Designing a minibinder against a Chloracidobacterium iron-sulfur protein

A tyrosine, with its broad ring and hydrogen-bonding hydroxyl, marks the site on this target, the 4Fe-4S cluster-binding domain-containing protein from Chloracidobacterium sp. It sits on a strand that pairs with the third strand of a 64-residue minibinder. Every structure here, and every gain, loss or tie, is estimated by computation rather than measured.

Target sequence: MKLPTSTDSAFDDNQSIWLYRIYHNSVVDGPGRRSVVQVSGCSIRCPGCYVPDTHDRHNGKLVSVSSIVRKVLSRSAEHDGVTILGGEPFDQAGPVAELVSRLNRFNQQILVYSGNTLETLIARHDPCVDYILPILMF

Starting binder: MPNFVIHVEGEWYVVRATPEEFERLVRELRARGYRPRVGILNRPSPSEVVPLDGRRIRPRELLR

Predicted starting complex, target first:
Amino acid sequence: MKLPTSTDSAFDDNQSIWLYRIYHNSVVDGPGRRSVVQVSGCSIRCPGCYVPDTHDRHNGKLVSVSSIVRKVLSRSAEHDGVTILGGEPFDQAGPVAELVSRLNRFNQQILVYSGNTLETLIARHDPCVDYILPILMF
Amino acid sequence: MPNFVIHVEGEWYVVRATPEEFERLVRELRARGYRPRVGILNRPSPSEVVPLDGRRIRPRELLR
């Protein structure tokens, strides 16, 4: 997986995400009205998880980041922001980094839910996680 | 300063805090039996932000 540089606005390719579904006009997945990208696959598998169907990535489909961006941005005049949740978005850190990067370039408000602590994510020393976190935090 | 989202008891809160302050809040909520959904948010609306400012906020204060 190619790592973005500080001056590189595009990842190498149109990566794909294991996607459970995209839904729009959610008022229950973050502040305001959200377009929601729900990924499939979760290594955490918390007891009492409200979306256990997303634990197995094969309950979703492999979909290109470009297709997801296009679908989400088609609603940009109607939504207050984009929520990425799922499964566990950071289990697919490469394609999720591409998705976050592209949405950020379109000035979208981005919310990423995670079952990981921030300490755990940083301790992975995964370049894709290290790319995502500053975009969301700074 | 990061902006975190915490969803608990049907309400969302955008909490501006250091990572350490936020993780302490989440641990306190979990210790009280809550199971919050947590995330990180860029570009928050200023009117939605609850600053922790280094103080401890009890779950009841967040839940309003």

Mutations are always in the binder. Each candidate is made from and compared with the running best, initially the starting binder.

Problem 1. Glu23, in the first helix, lies near the target's like-charged Glu119. Ile40, on the third strand, pairs with target Val112 and touches Leu136 and Met137, while loop residue Arg60 has no lasting contact. Any predicted binding penalty from E23A, I40V and R60S?

Solution. Yes, a penalty is predicted. Val40 keeps the backbone pairing but no longer reaches target Met137. That lost packing may outweigh any relief of charge repulsion, though the mutations are not tested separately.

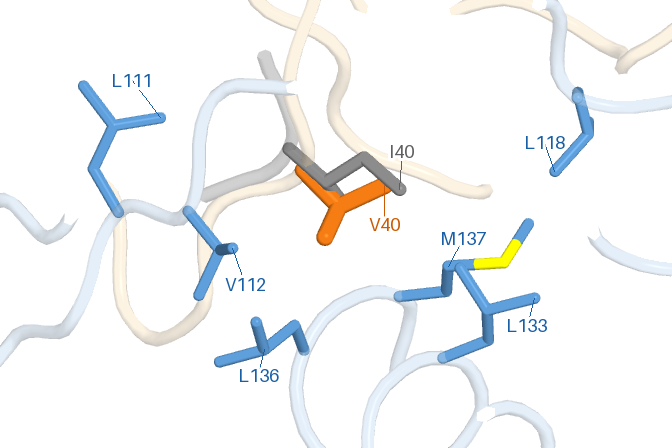
I40V, with the old side chain gray, the new one orange, and target residues including Val112, Leu136 and Met137 blue. Only one of the repeated predictions is pictured each time, with dashes for its possible hydrogen bonds; only those that persist from model to model count as bonds in the text.

Problem 2. Leu41, on the third strand, rests against target Gln109 and Leu111, and loop residue Pro44 grazes that Gln109. Is predicted binding enhanced by L41Y with P44V?

Solution. No, it is predicted to be greatly diminished. The binder cannot be placed reliably, so its new contacts are unknown. Tyrosine may be too bulky here, or the loop may need proline's stiffness.

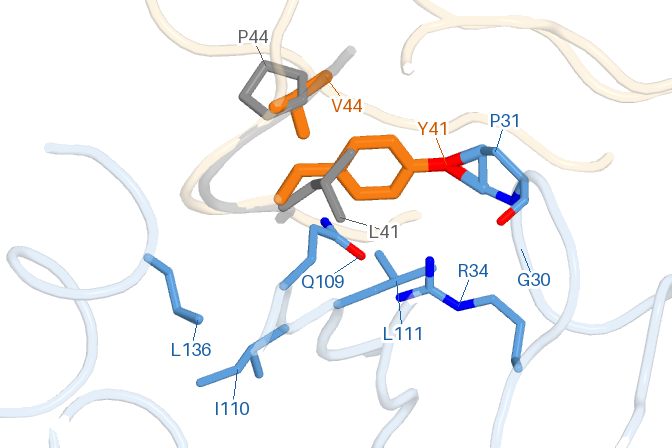
L41Y and P44V beside target Pro31, Gln109 and Leu111.

Problem 3. The binder's terminal Met1 brushes target Met137, and Pro19, in the first helix, leans on target Leu118. Do M1V and P19I tend to improve or spoil modelled binding?

Solution. They tend to spoil it in the model. Ile19 still meets target Leu118, while Val1 makes no stable contact. So small a change explains little, though proline may suit this end of the helix.

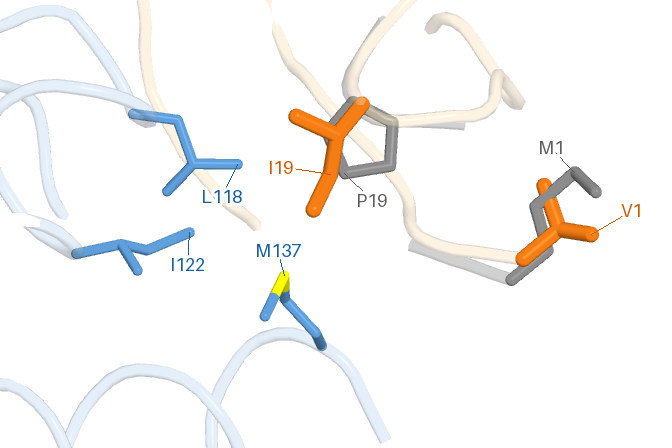
P19I and M1V with target Leu118, Ile122 and Met137.

Problem 4. Asn42, ending the third strand, hydrogen-bonds to the backbone of target Gln108 and Ile110. Its loop neighbour Arg43 bonds to target Asn104, Gln108 and Gln109. Assess whether N42V with R43Y damages predicted binding.

Solution. It does; predicted binding suffers severely, and no trustworthy arrangement of the complex emerges. Valine's side chain cannot hydrogen-bond and tyrosine cannot mimic arginine's several donors, so the pair probably dismantles a polar anchor.

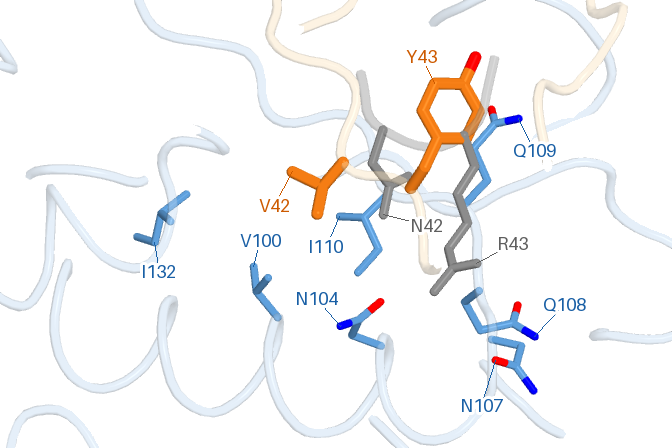
N42V and R43Y near target Asn104, Gln108, Gln109 and Ile110.

Problem 5. Binder Glu23 sits near target Glu119, Leu41 covers target Gln109 and Leu111, and loop residue Glu48 skims target Pro31. Up, down or flat: how do E23D, L41K and E48I affect computed binding?

Solution. Sharply down in the prediction, with the binder's placement left uncertain. A charged lysine against the target's nonpolar Leu111 is a plausible cause, but the other mutations may contribute.

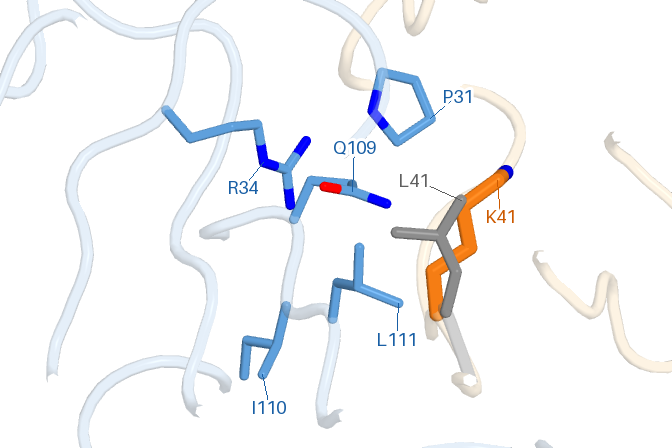
L41K among target Pro31, Arg34, Gln109 and Leu111.

Problem 6. On the third strand, Arg37 lies against target Tyr113, and Val38 shares a backbone hydrogen bond with target Ser114. Any expected binding penalty from R37I and V38A?

Solution. Yes, a penalty is expected. Ile37 and Ala38 preserve both interactions, so the contacts leave it unexplained. Alanine's weaker preference for strands, or the loss of arginine's charge and reach, could matter.

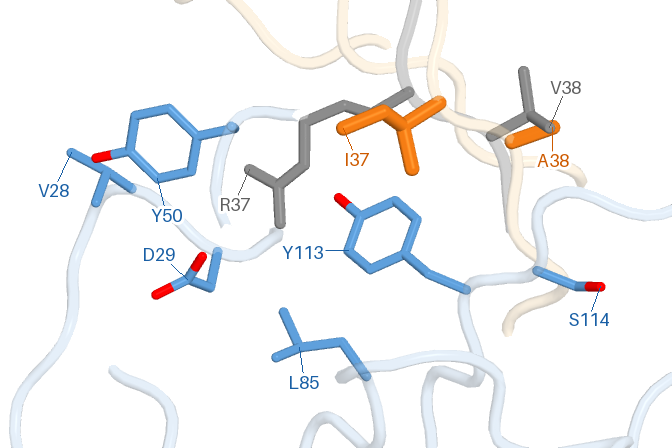
R37I and V38A with target Asp29, Tyr50, Tyr113 and Ser114.

Problem 7. Pro2, in the binder's opening loop, touches target Met137, and Pro19 touches target Leu118. Is modelled binding enhanced by P2I with P19W?

Solution. No, modelled binding is diminished. Both contacts survive, and Trp19 also reaches target Glu119. The prolines may provide a backbone shape that extra contact cannot replace.

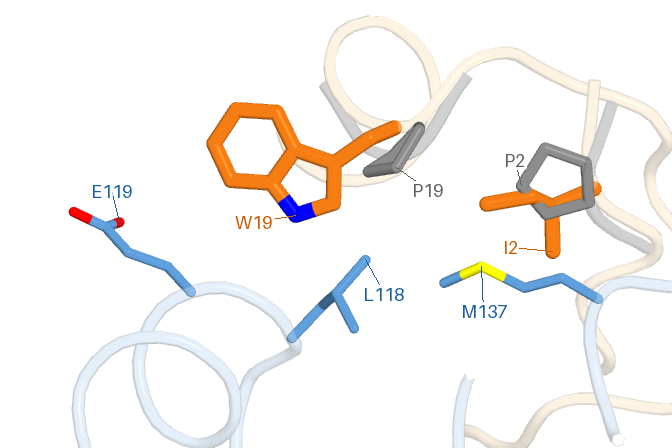
P19W and P2I beside target Leu118, Glu119 and Met137.

Problem 8. Binder Leu41 contacts target Gln109 and Leu111, while loop residue Ser45 only just reaches that Gln109. Do L41I and S45P tend to improve or spoil predicted binding?

Solution. They tend to improve it in the prediction, and this candidate becomes the running best. Ile41 keeps both partners and adds target Pro31, Pro45 stays marginal, and binder Glu23 now touches target Thr117. Isoleucine is nonpolar and favors strands, so it probably fits where tyrosine and lysine may not. Proline may also steady the loop.

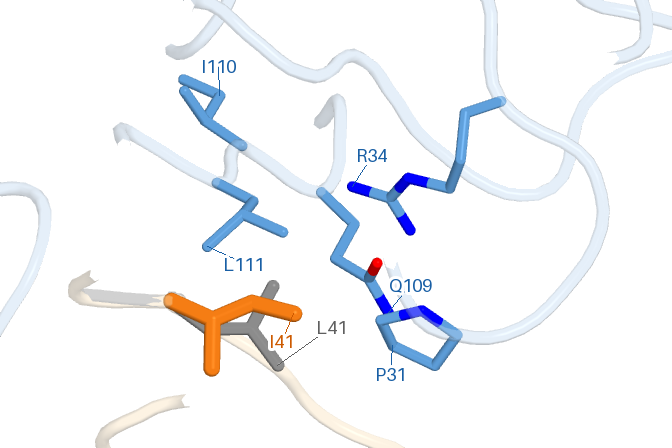
L41I among target Pro31, Gln109 and Leu111.

Problem 9. Trp12, on the second strand, now lies over target Val28 and Gly30, and loop residue Asp53 has no regular partner on the target. Assess whether W12P with D53T damages computed binding.

Solution. It doesn't; computed binding improves, and both mutations are carried forward. Pro12 touches only target Gly30, and binder Asn42 loses its packing against target Gln109, but binder His7 gains a hydrogen bond to target Tyr113. Removing the large ring may let the binder's sheet settle differently, although D53T could share the credit.

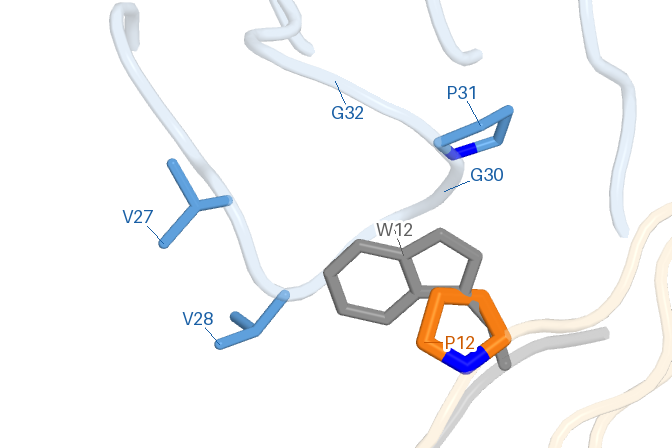
W12P beside target Val28, Gly30 and Pro31.

Problem 10. Binder Pro19 and Glu23 both now touch target Leu118. Glu23 also hydrogen-bonds to that residue's backbone, while remaining near target Glu119. Up, down or flat: how do P19V and E23L affect predicted binding?

Solution. Down, by prediction. Both new side chains meet target Leu118, and Leu23 also meets target Glu119, but the hydrogen bond is gone. Losing that bond or the proline may cost more than removing the repulsion saves.

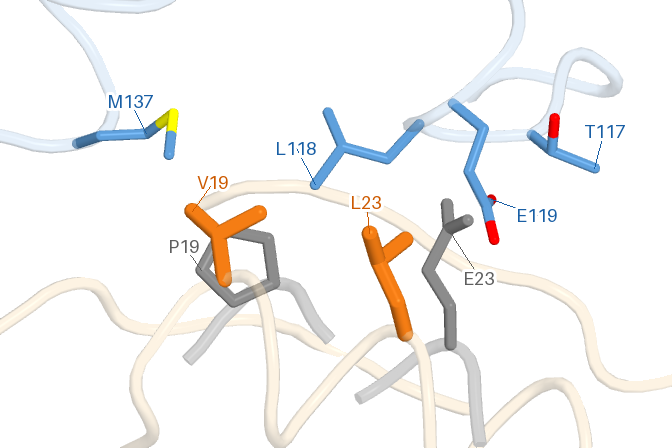
E23L and P19V with target Thr117, Leu118 and Glu119.

Problem 11. His7, on the first strand, touches and hydrogen-bonds to target Tyr113. Pro46, in a loop, and Val50, on the fourth strand, lack stable target contacts. Any modelled binding penalty from H7D, P46E and V50I?

Solution. None; the model gives a bonus, making this the running best. Asp7 keeps both interactions with target Tyr113, and the other two positions stay out of contact. A carboxylate may accept the tyrosine's hydrogen bond more strongly, but the mutation is not isolated, and binder Glu23 and Arg43 each lose a bond to the target backbone.

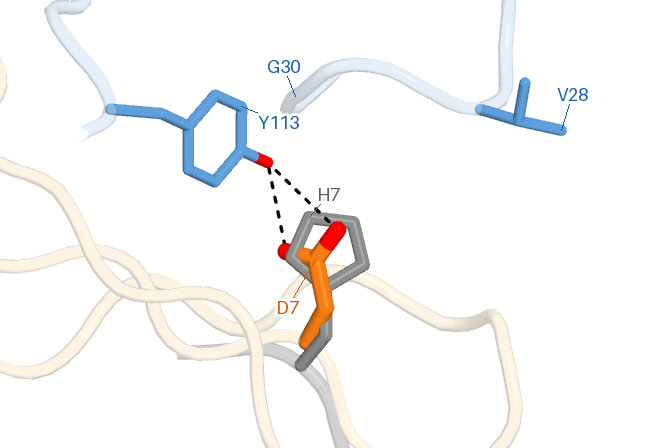
H7D with target Val28, Gly30 and Tyr113.

Problem 12. Binder Asp7 bonds to target Tyr113, and Pro45 grazes target Gln109. Is expected binding enhanced by D7F with P45S?

Solution. No, it is expected to be diminished. Phe7 touches target Val28 instead of Tyr113, while Ser45 remains peripheral. Histidine and aspartate can both bond to the hydroxyl and phenylalanine cannot, a likely explanation, though the loop also loses a proline.

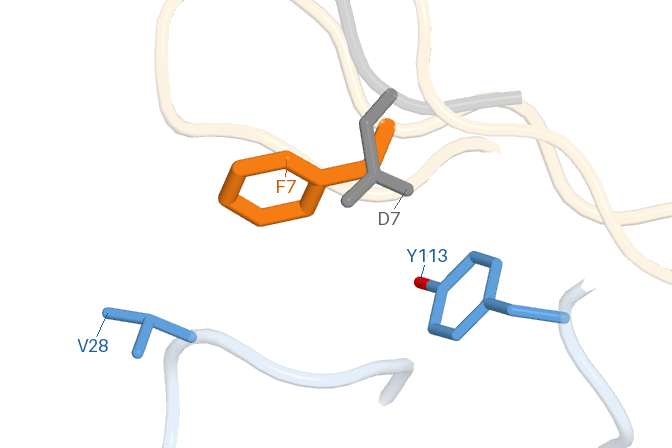
D7F with target Val28 and Tyr113.

Problem 13. In the binder's loops, Arg35 has no lasting target contact and Glu48 brushes target Pro31. Do R35H and E48Q tend to improve or spoil computed binding?

Solution. They seem to do neither in the computation, and are not kept. His35 stays clear and Gln48 still brushes target Pro31, suggesting that these charges matter little. Binder Phe4 slips off target Leu118 at no evident cost.

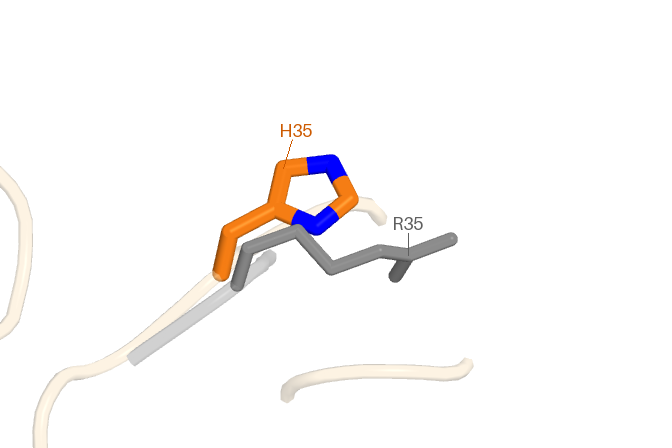
R35H, with no target residue near enough to draw.

Problem 14. Ile6, on the first strand, and Pro59 and Leu62, in the tail, make no persistent contact with the target. Assess whether I6V, P59I and L62I damage predicted binding.

Solution. They don't; predicted binding is stable, and the running best stands. The replacements also stay off the target, which probably explains the tie.

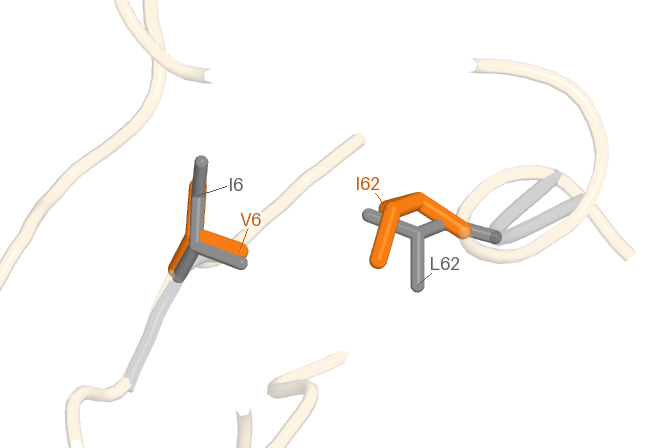
I6V and L62I, with no target residue in drawing range.

Problem 15. Binder Ile6 and loop residues Thr18 and Arg60 have no regular target partners. Up, down or flat: how do I6V, T18S and R60E affect modelled binding?

Solution. Flat in the model, so none is retained. The new residues gain no contacts, and binder Phe4 again leaves target Leu118. Even a charge reversal appears tolerable away from the interface.

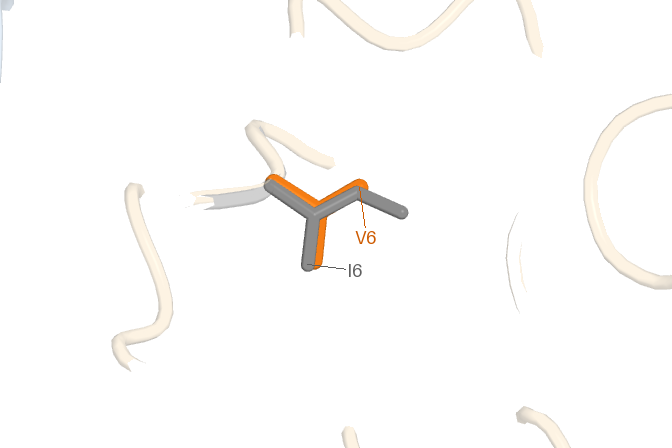
I6V, with no target residue close enough to show.

Problem 16. Binder loop residues Ser47 and Leu62 do not consistently touch the target. Any predicted binding penalty from S47D and L62I?

Solution. None is predicted, and no bonus either, so the running best is unchanged. Neither replacement engages the target, the likely reason that little happens.

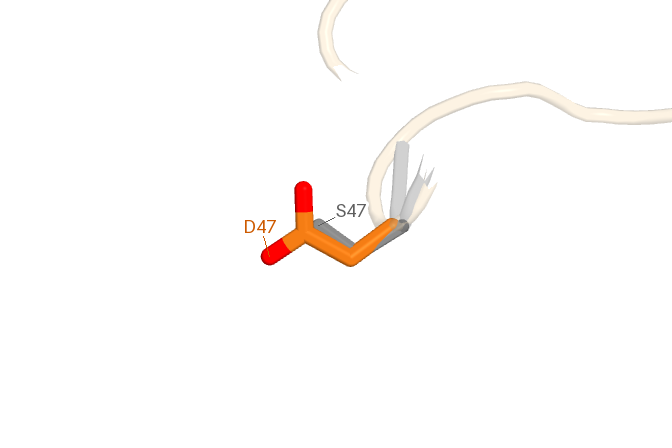
S47D, with no target residue near enough to appear.

The overall best is candidate 11, which carries H7D, W12P, L41I, S45P, P46E, V50I and D53T. It is predicted to bind far better than the starting binder, and its interface is modelled with confidence.

Final binder: MPNFVIDVEGEPYVVRATPEEFERLVRELRARGYRPRVGIINRPPESEVIPLTGRRIRPRELLR

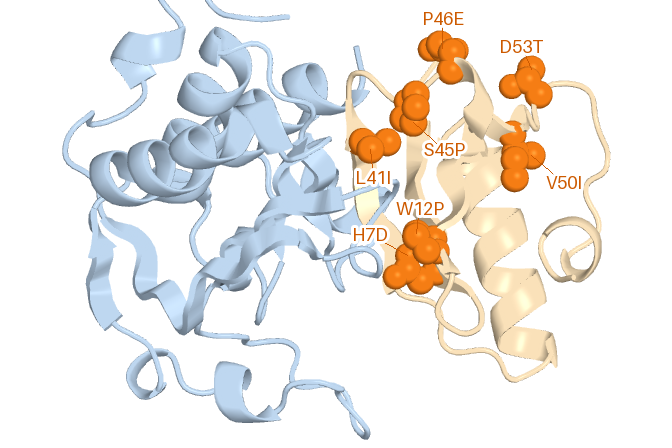
The whole final complex, with the target pale blue, the binder pale orange and side chains that differ from the start as orange spheres.

The predictions favor a binder that pairs a strand with the target's, joining the backbones of binder Val38, Ile40 and Asn42 to target Ser114, Val112 and Ile110. Along it they favor branched nonpolar side chains, with Ile40 against target Leu136 and Ile41 against target Pro31, Gln109 and Leu111. At its end they favor hydrogen-bond donors, Asn42 and Arg43, facing the target's stretch from Asn104 to Ile110.

Around target Tyr113, the favored design offers a hydrogen-bonding partner, Asp7, and the long, positive Arg37, which in the final model also forms a salt bridge with target Asp29. Compact prolines at binder positions 2, 12 and 19 meet target Met137, Gly30 and Leu118.

The predictions argue against a bulky or charged residue at binder position 41, stripping the donors from 42 and 43, shrinking 38 or 40, a nonpolar ring at 7, and replacing Pro19, Glu23 or Arg37. Candidates that alter only peripheral residues change little. Because every candidate combines mutations, each single-position preference remains an inference.